# Fitting a nanobody to a ketosteroid isomerase-like protein

How does a binder grip a surface that offers so few side chains to hold? This site, on a ketosteroid isomerase-like protein from Actinomycetes, is mostly helix and rich in alanine and glycine, with phenylalanines and a few charged groups among them. Our binder is a nanobody, numbered sequentially along its chain, as is the target. The structures and binding outcomes are all predictions, with no experimental measurements behind them.

The target sequence: MDVGDIEKTVRAVYEAFNTADGARLDELFADEVVMVVPGATAVSGTFEGKAAVFAAFALMGELTGGTTRAEITRILTDASGAVVIAVDHATRHGRDVMAGYADVFDIEDGRVRRLQVYPADPAAMADFWR

The starting nanobody: QVQLQESGGGLVMTGGSLRLSCAVSGRFYGDYLLAWFRQAPGKEREFVSGMTWLGGDTYSADSVKDRFTISRDKTKNTVYLQMNSLKPEDTAVYYCAARAAYDLSGIPPPEDFKYWGQGTQVTVSS

Computed backbone of the complex, before any changes:
Amino acid sequence: MDVGDIEKTVRAVYEAFNTADGARLDELFADEVVMVVPGATAVSGTFEGKAAVFAAFALMGELTGGTTRAEITRILTDASGAVVIAVDHATRHGRDVMAGYADVFDIEDGRVRRLQVYPADPAAMADFWR
Amino acid sequence: QVQLQESGGGLVMTGGSLRLSCAVSGRFYGDYLLAWFRQAPGKEREFVSGMTWLGGDTYSADSVKDRFTISRDKTKNTVYLQMNSLKPEDTAVYYCAARAAYDLSGIPPPEDFKYWGQGTQVTVSS
């Protein structure tokens, strides 16, 4: 794929997530997608297939009361995917929380085929989802 | 915030049909289970039928699975319950409810549903 098309797809994923646009997320993810969220948080796991991934996204929305938002700080792309440096923000029980991470995307035909999350600080990420 | 509004209830004769609608508005992060519950006078709310909004997986109580069909129209943001071969025991207030579609190994009880509509009355007469 063209590198510009990869970046557009990745930005569209974050925009759809940040605006809770589930229909757009459905278009942007492959049916056989795999998402890996490491750690022992409420949202951690290996999610195989679109149904499992979208169940995890719904849980993220429920746990944060719809306040979860990912802020991109940098995107690095090649012909098959991207590495995104980002920070999640949310308000949980009246407290503002944030956690930094990298998302590593494999993109095929304008759709996310694989997403691997790398927390910048696992303790901060665990606290974000506690 | 998810908001749900039911419509389509009414009076119908035994053996007749009705289609209930649940208009869904608000924002969806991922997939949600949209479900119909019903409550007859003096009874607890009971699960009728449900489906995941994006995935389209359907679930129905054994008592209605041969007669009721759940579907959705994503263009209209609406979930439907087609009720055929209605019986007097189907008389109840029907509620649309929603919850996040995680951990659906069984039918979640009503207390697991965060969002509820106001209900629509269905009366099946002899």
């Amino acid at each position: 794929m063209d590198v510009g098309d990869i970046e557009k797809t990745v930005r569209a994923v974050y925009e759809a997530f940040n605006t809770a646009d589930g229909a757009r997320l459905d278009e942007l993810f492959a049916d056989e997608v795999v998402m890996v969220v490491p750690g022992a948080t409420a949202v951690s796991g290996t999610f195989e297939g679109k149904a499992a991934v979208f169940a995890a996204f719904a849980l993220m929305g429920e746990l944060t009361g719809g306040t979860t938002r990912a802020e991109i700080t940098r995107i690095l792309t090649d012909a098959s995917g991207a590495v995104v440096i980002a920070v999640d923000h949310a308000t949980r029980h009246g407290r503002d929380v944030m956690a930094g991470y990298a998302d590593v995307f494999d993109i095929e035909d304008g759709r996310v085929r694989r997403l691997q999350v790398y927390p910048a600080d696992p303790a901060a990420m665990a606290d974000f989802w506690r | 915030q998810v908001q749900l509004q039911e419509s389509g209830g009414g009076l119908v004769m035994t053996g007749g049909s009705l289609r209930l609608s649940c208009a869904v508005s608000g924002r969806f992060y991922g997939d949600y289970l949209l479900a119909w519950f019903r409550q007859a006078p003096g009874k607890e709310r009971e699960f009728v039928s449900g489906m995941t909004w994006l995935g389209g997986d359907t679930y129905s109580a054994d008592s209605v699975k041969d007669r009721f069909t759940i579907s959705r129209d994503k263009t209209k943001n609406t979930v439907y319950l087609q009720m055929n071969s209605l019986k007097p025991e189907d008389t109840a207030v029907y509620y649309c409810a929603a919850r996040a579609a995680y951990d659906l190994s069984g039918i979640p009880p009503p207390e697991d549903f965060k969002y509820w509509g106001q209900g629509t009355q269905v009366t099946v007469s002899s």

In the starting model, the binder's CDR1 loop lies across the site, CDR2 touches the target's Phe54, and CDR3 meets the helix running from the target's Ala55 to Glu62. Each trial modifies the best design so far and is compared with it.

Trial 1. Changing aspartate 31 to threonine in CDR1 is predicted to weaken binding sharply. Asp31 rests against the target's Phe54, and their backbones share a hydrogen bond. With threonine, the complex cannot be modelled reliably. Any ordinary backbone could supply that bond, so perhaps the branched side chain disturbs the local loop shape.

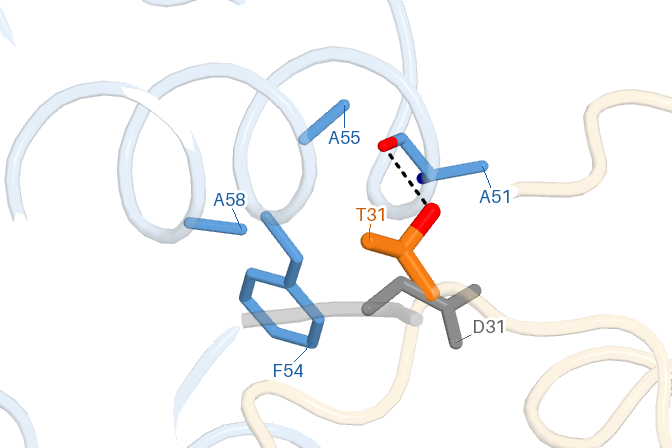
Aspartate 31 to threonine near the target's Ala51, Phe54, Ala55 and Ala58, with the old side chain gray, the new one orange and target residues blue. Only one of the repeated predictions is pictured each time, with dashes for its possible hydrogen bonds; the text counts only contacts that most of the models share.

Trial 2. With tyrosine 32 changed to aspartate, also in CDR1, the design ranks far lower. The tyrosine covers the target's Ala58 and Glu62 and hydrogen bonds to the glutamate. The variant's placement is uncertain, but trading a ring for a negative charge near another acid is a plausible cause.

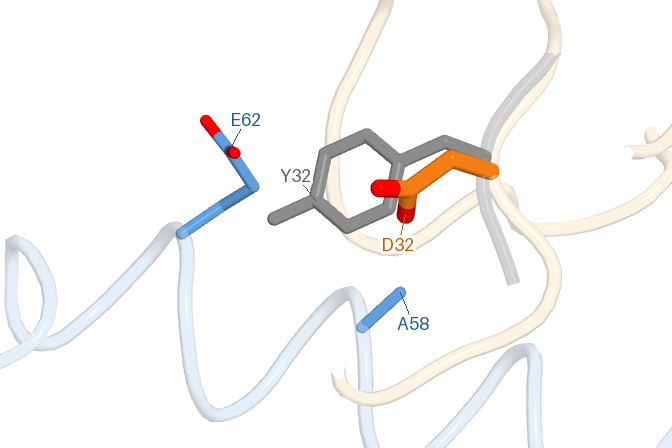
Tyrosine 32 to aspartate, laid onto the earlier pose beside the target's Ala58 and Glu62.

Trial 3. Tyrosine 115 to tryptophan, in CDR3, ranks lower. Tyr115 only grazes the target's Glu62, whereas tryptophan presses against it, and the binder's Ala100 and Lys114 also gain contacts. However, Glu62 loses its hydrogen bond from the binder's Tyr32 and its salt bridge with Lys114. The added contact seems a poor exchange for those polar bonds.

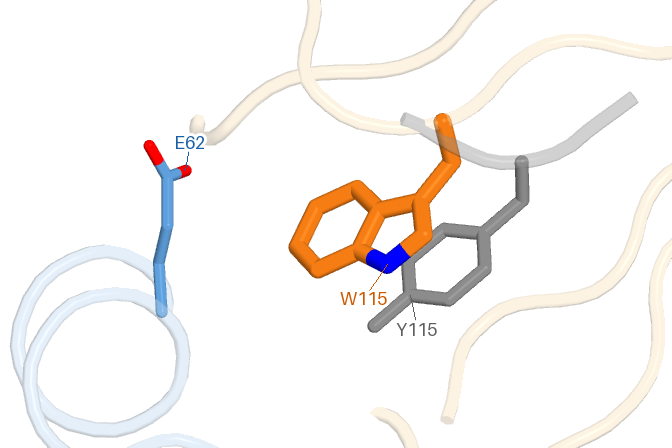
Tyrosine 115 to tryptophan beside the target's Glu62.

Trial 4. Tyrosine 29 to asparagine, aspartate 31 to tryptophan, tyrosine 32 to lysine and tyrosine 102 to tryptophan together rank far lower, leaving no dependable model. Three changes fall in CDR1, where Tyr29 spans the target's Phe17, Ala20, Gly61, Gly66 and Thr68. In CDR3, Tyr102 lies against the target's Ala55 and Leu59. With so much altered, no single change can be blamed.

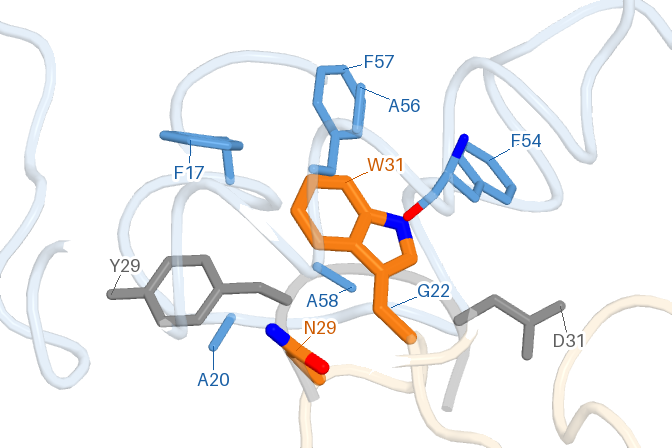
Tyrosine 29 to asparagine and aspartate 31 to tryptophan, laid onto the earlier pose near the target's Phe17, Ala20, Phe54 and Ala58.

Trial 5. Predicted binding falls steeply when lysine 114 changes to tyrosine. This CDR3 lysine forms the salt bridge with the target's Glu62, which neutral tyrosine cannot replace. The variant has no trustworthy arrangement to inspect, but the result suggests that the charge pair matters.

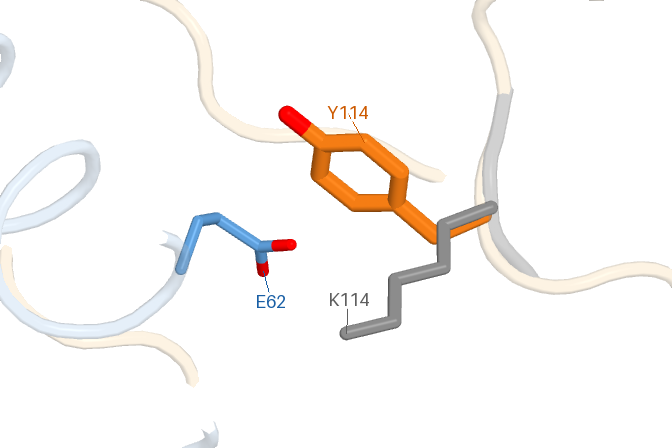
Lysine 114 to tyrosine, laid onto the earlier pose beside the target's Glu62.

Trial 6. Glycine 55 to leucine, in CDR2, is predicted to strengthen binding and gives the new best design so far. The glycine makes no lasting contact, while leucine reaches the target's Lys50, Ala51 and Phe54. Covering this largely nonpolar surface probably outweighs two losses: the binder's Phe28 gives up a backbone hydrogen bond to the target's Gly22, and the binder's Asp31 no longer nestles against Phe54.

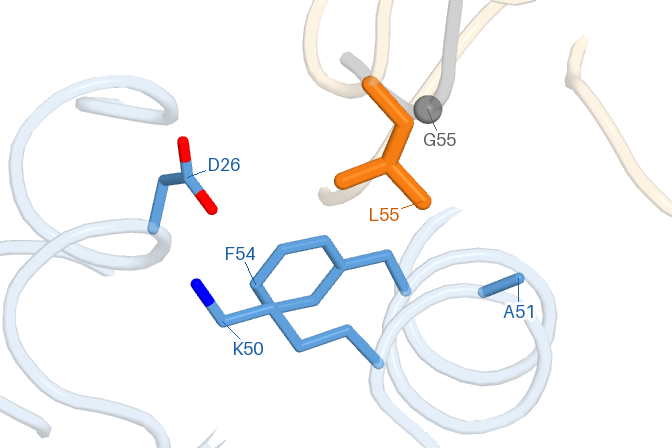
Glycine 55 to leucine near the target's Asp26, Lys50, Ala51 and Phe54.

Trial 7. Arginine 27 to serine, leucine 55 to phenylalanine, alanine 100 to glutamate and tyrosine 115 to phenylalanine rank far lower as a group. Beforehand, the binder's Arg27 touches the target's Ala20, and its Ala100 touches Ala58. Afterward, the binding mode is unclear. A new acid near the target's Glu62 or a bulky ring replacing the binder's Leu55 could be responsible, but neither is tested alone.

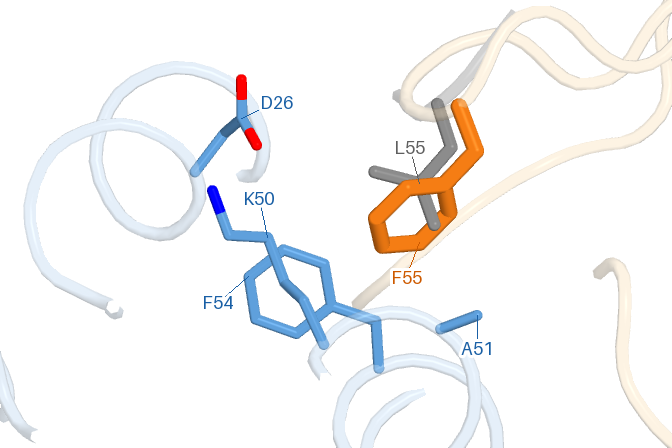
Leucine 55 to phenylalanine near the target's Asp26, Lys50, Ala51 and Phe54.

Trial 8. Alanine 100 to proline, in CDR3, leaves the ranking about level. Proline keeps alanine's contact with the target's Ala58 and adds Glu62, while the binder's Tyr102 slips off the target's Ala55. Gain and loss may cancel, and alanine stays for the next trial.

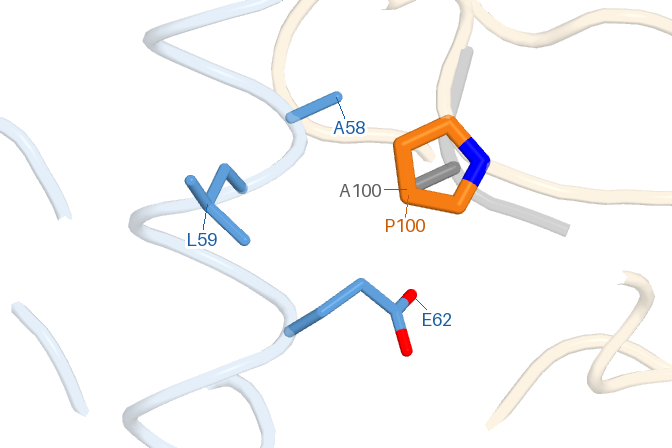
Alanine 100 to proline near the target's Ala58, Leu59 and Glu62.

Trial 9. Changing tyrosine 29 to threonine is predicted to weaken binding. Tyr29 now lies against the target's Phe17, Gly61, Gly66 and Thr68 and hydrogen bonds to the backbones of Ala58, Gly66 and Thr68. Threonine reaches only Phe17 and Ala20, apparently too short to span the patch. The binder's Arg27 gains a salt bridge with the target's Asp21, and its Ala100 a hydrogen bond to Glu62, but its Lys114 loses the bridge to that glutamate.

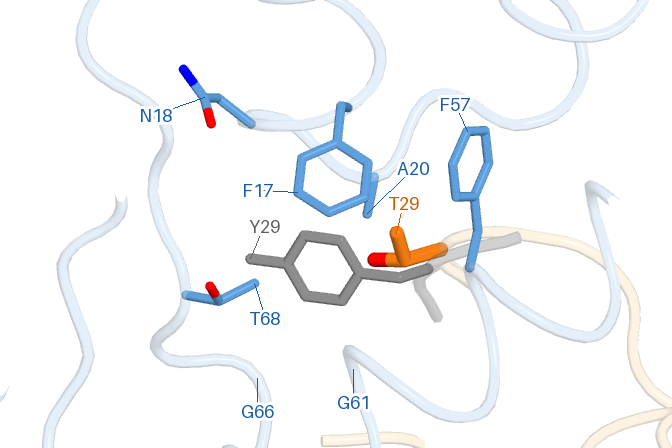
Tyrosine 29 to threonine among the target's Phe17, Ala20, Gly61, Gly66 and Thr68.

Trial 10. Phenylalanine 28 to leucine, leucine 54 to isoleucine, alanine 100 to proline and serine 105 to arginine together rank higher, and all four carry forward. The binder's Ile54 keeps contact with the target's Gly22 and Phe54 and adds Asp26, while its Pro100 meets Glu62 instead of Ala58. Binder position 28 still just brushes the target's Ala20, and 105 makes no regular contact. Elsewhere, the binder's Gln1 gains hydrogen bonds to the target's Glu62 and Gly66 backbone, and its Asp31 settles against Phe54 again. Proline alone made little difference, and the gain cannot be assigned to any one change.

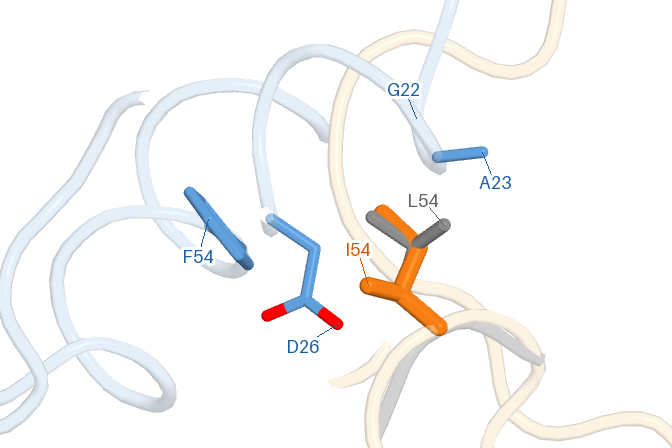
Leucine 54 to isoleucine near the target's Gly22, Ala23, Asp26 and Phe54.

Trial 11. The design ranks far lower with glycine 30 changed to valine. This CDR1 glycine skims the target's Phe54, Phe57 and Ala58, and the variant cannot be placed with confidence. Light contact need not mean spare room: glycine may let the loop approach the helix closely, or bend in a way other residues resist.

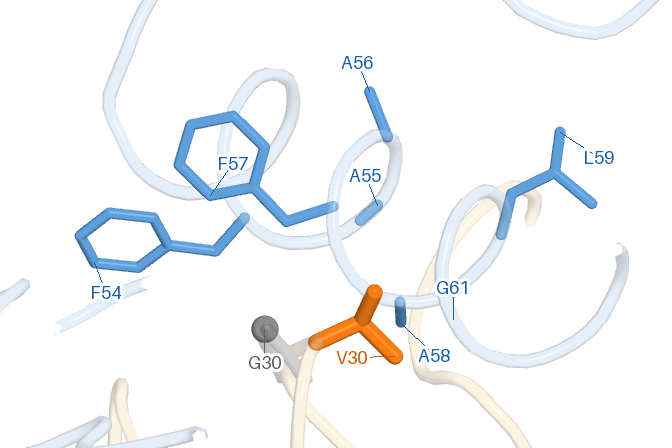
Glycine 30 to valine, laid onto the earlier pose near the target's Phe54, Phe57 and Ala58.

Trial 12. Glycine 30 to aspartate is predicted to weaken binding greatly, again with no reliable complex. It would put a charge where glycine faces the target's Phe54, Phe57 and Ala58. Since nonpolar valine fares badly too, the likelier shared problem is having a side chain here at all.

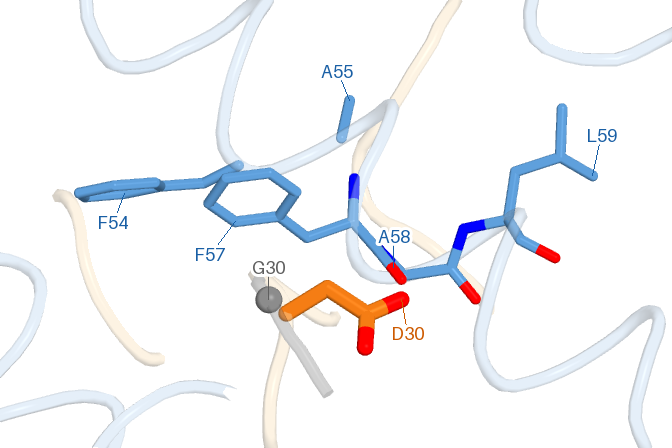
Glycine 30 to aspartate, laid onto the earlier pose near the target's Phe54, Phe57 and Ala58.

Trial 13. Tyrosine 102 to valine ranks higher and becomes part of the best design so far. The CDR3 tyrosine touches the target's Ala55 and Leu59, whereas valine touches only Ala55. The contacts do not explain the gain, though a compact nonpolar group may sit more easily against this helix.

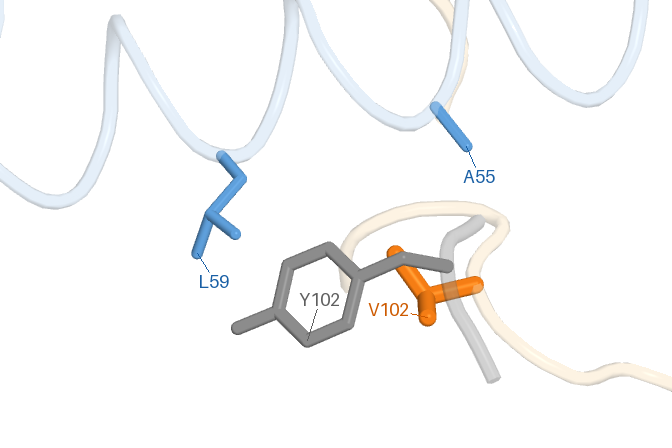
Tyrosine 102 to valine beside the target's Ala55 and Leu59.

Trial 14. Changing glycine 106 to tyrosine leaves predicted binding essentially unchanged. Neither residue makes sustained contact with the target from this part of CDR3, so the ring seems to have nothing to cover. Glycine stays.

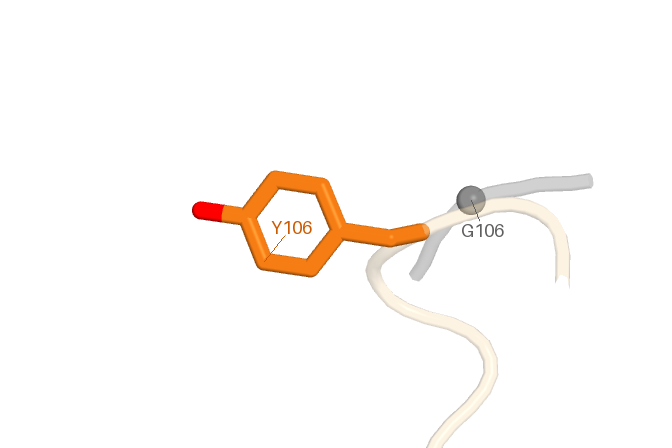
Glycine 106 to tyrosine, with no target residue close enough to be drawn.

Trial 15. Tyrosine 29 to aspartate ranks far lower, and the modelled arrangement becomes unreliable. Like threonine, aspartate lacks the ring that stretches across the target's Phe17, Gly61, Gly66 and Thr68. Bringing a charge to this uncharged patch may explain why it fares worse still.

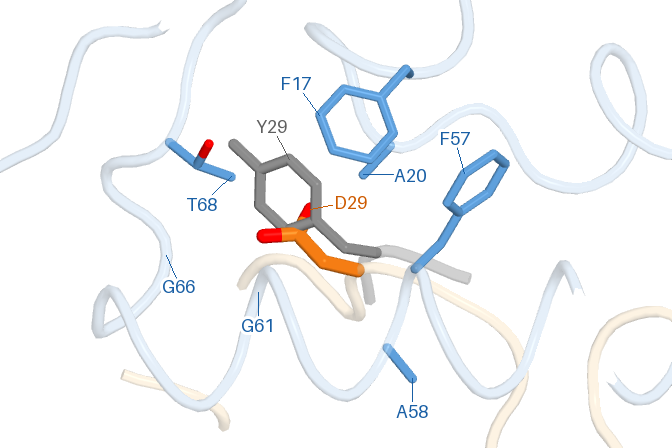
Tyrosine 29 to aspartate, laid onto the earlier pose among the target's Phe17, Gly61, Gly66 and Thr68.

Trial 16. Aspartate 31 to glutamate, valine 102 to aspartate, proline 108 to serine and proline 110 to glutamate are together predicted to weaken binding severely. The binder's Asp31 and Val102 touch the target's Phe54 and Ala55 respectively, while neither CDR3 proline is in steady contact. No credible complex emerges. Added negative charge, a longer side chain in CDR1 or a looser CDR3 could each contribute.

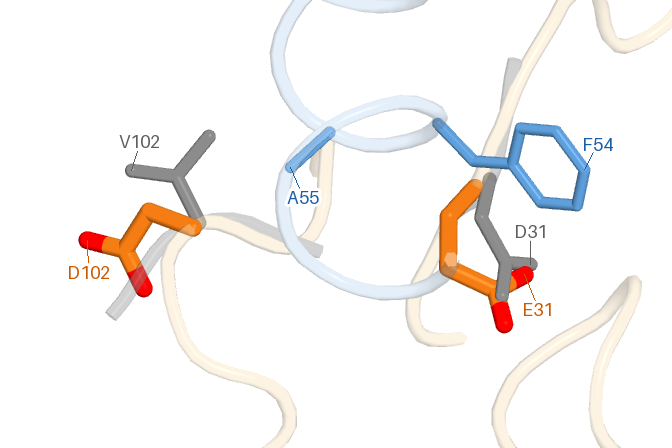
Aspartate 31 to glutamate and valine 102 to aspartate, laid onto the earlier pose near the target's Phe54 and Ala55.

The best design overall comes from trial 13 and ranks far higher than the start, with a confidently predicted interface. It carries Leu28, Ile54, Leu55, Pro100, Val102 and Arg105.

Its sequence: QVQLQESGGGLVMTGGSLRLSCAVSGRLYGDYLLAWFRQAPGKEREFVSGMTWILGDTYSADSVKDRFTISRDKTKNTVYLQMNSLKPEDTAVYYCAARPAVDLRGIPPPEDFKYWGQGTQVTVSS

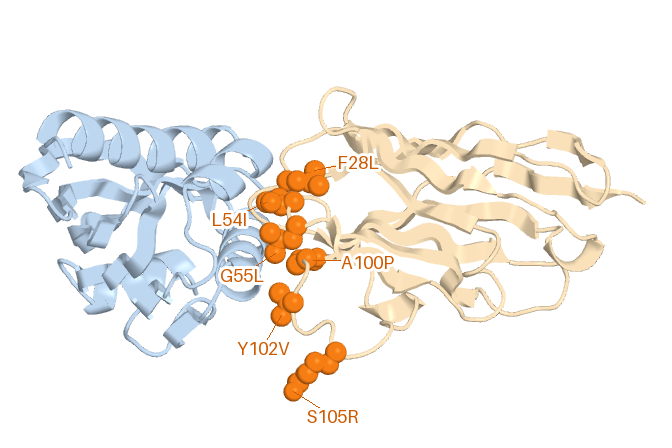
The final complex, with the target pale blue, the binder pale orange and side chains that differ from the start shown as orange spheres.

## What this target wants

The predictions favor a close-fitting CDR1. The binder's Tyr29 offers a long aromatic side chain to the patch around the target's Phe17 and Gly66, along with hydrogen bonds to exposed backbone. Next to it, they favor keeping glycine at position 30 and aspartate at 31, against the target's Phe54.

Around the target's Glu62, they favor hydrogen-bond donors and a positive charge, supplied in the final model by the binder's Tyr32, Tyr115 and Lys114. On the nonpolar surfaces, they favor aliphatic side chains: the binder's Leu55 against the target's Lys50, Ala51 and Phe54, and its Val102 against Ala55. The binder's Ile54 and Pro100 also line the interface, though their support comes only from a group of changes.

The predictions argue against shortening the binder's Tyr29, adding a side chain at its position 30, replacing its Tyr32 with an acid, or gaining bulk at the expense of the polar bonds to the target's Glu62.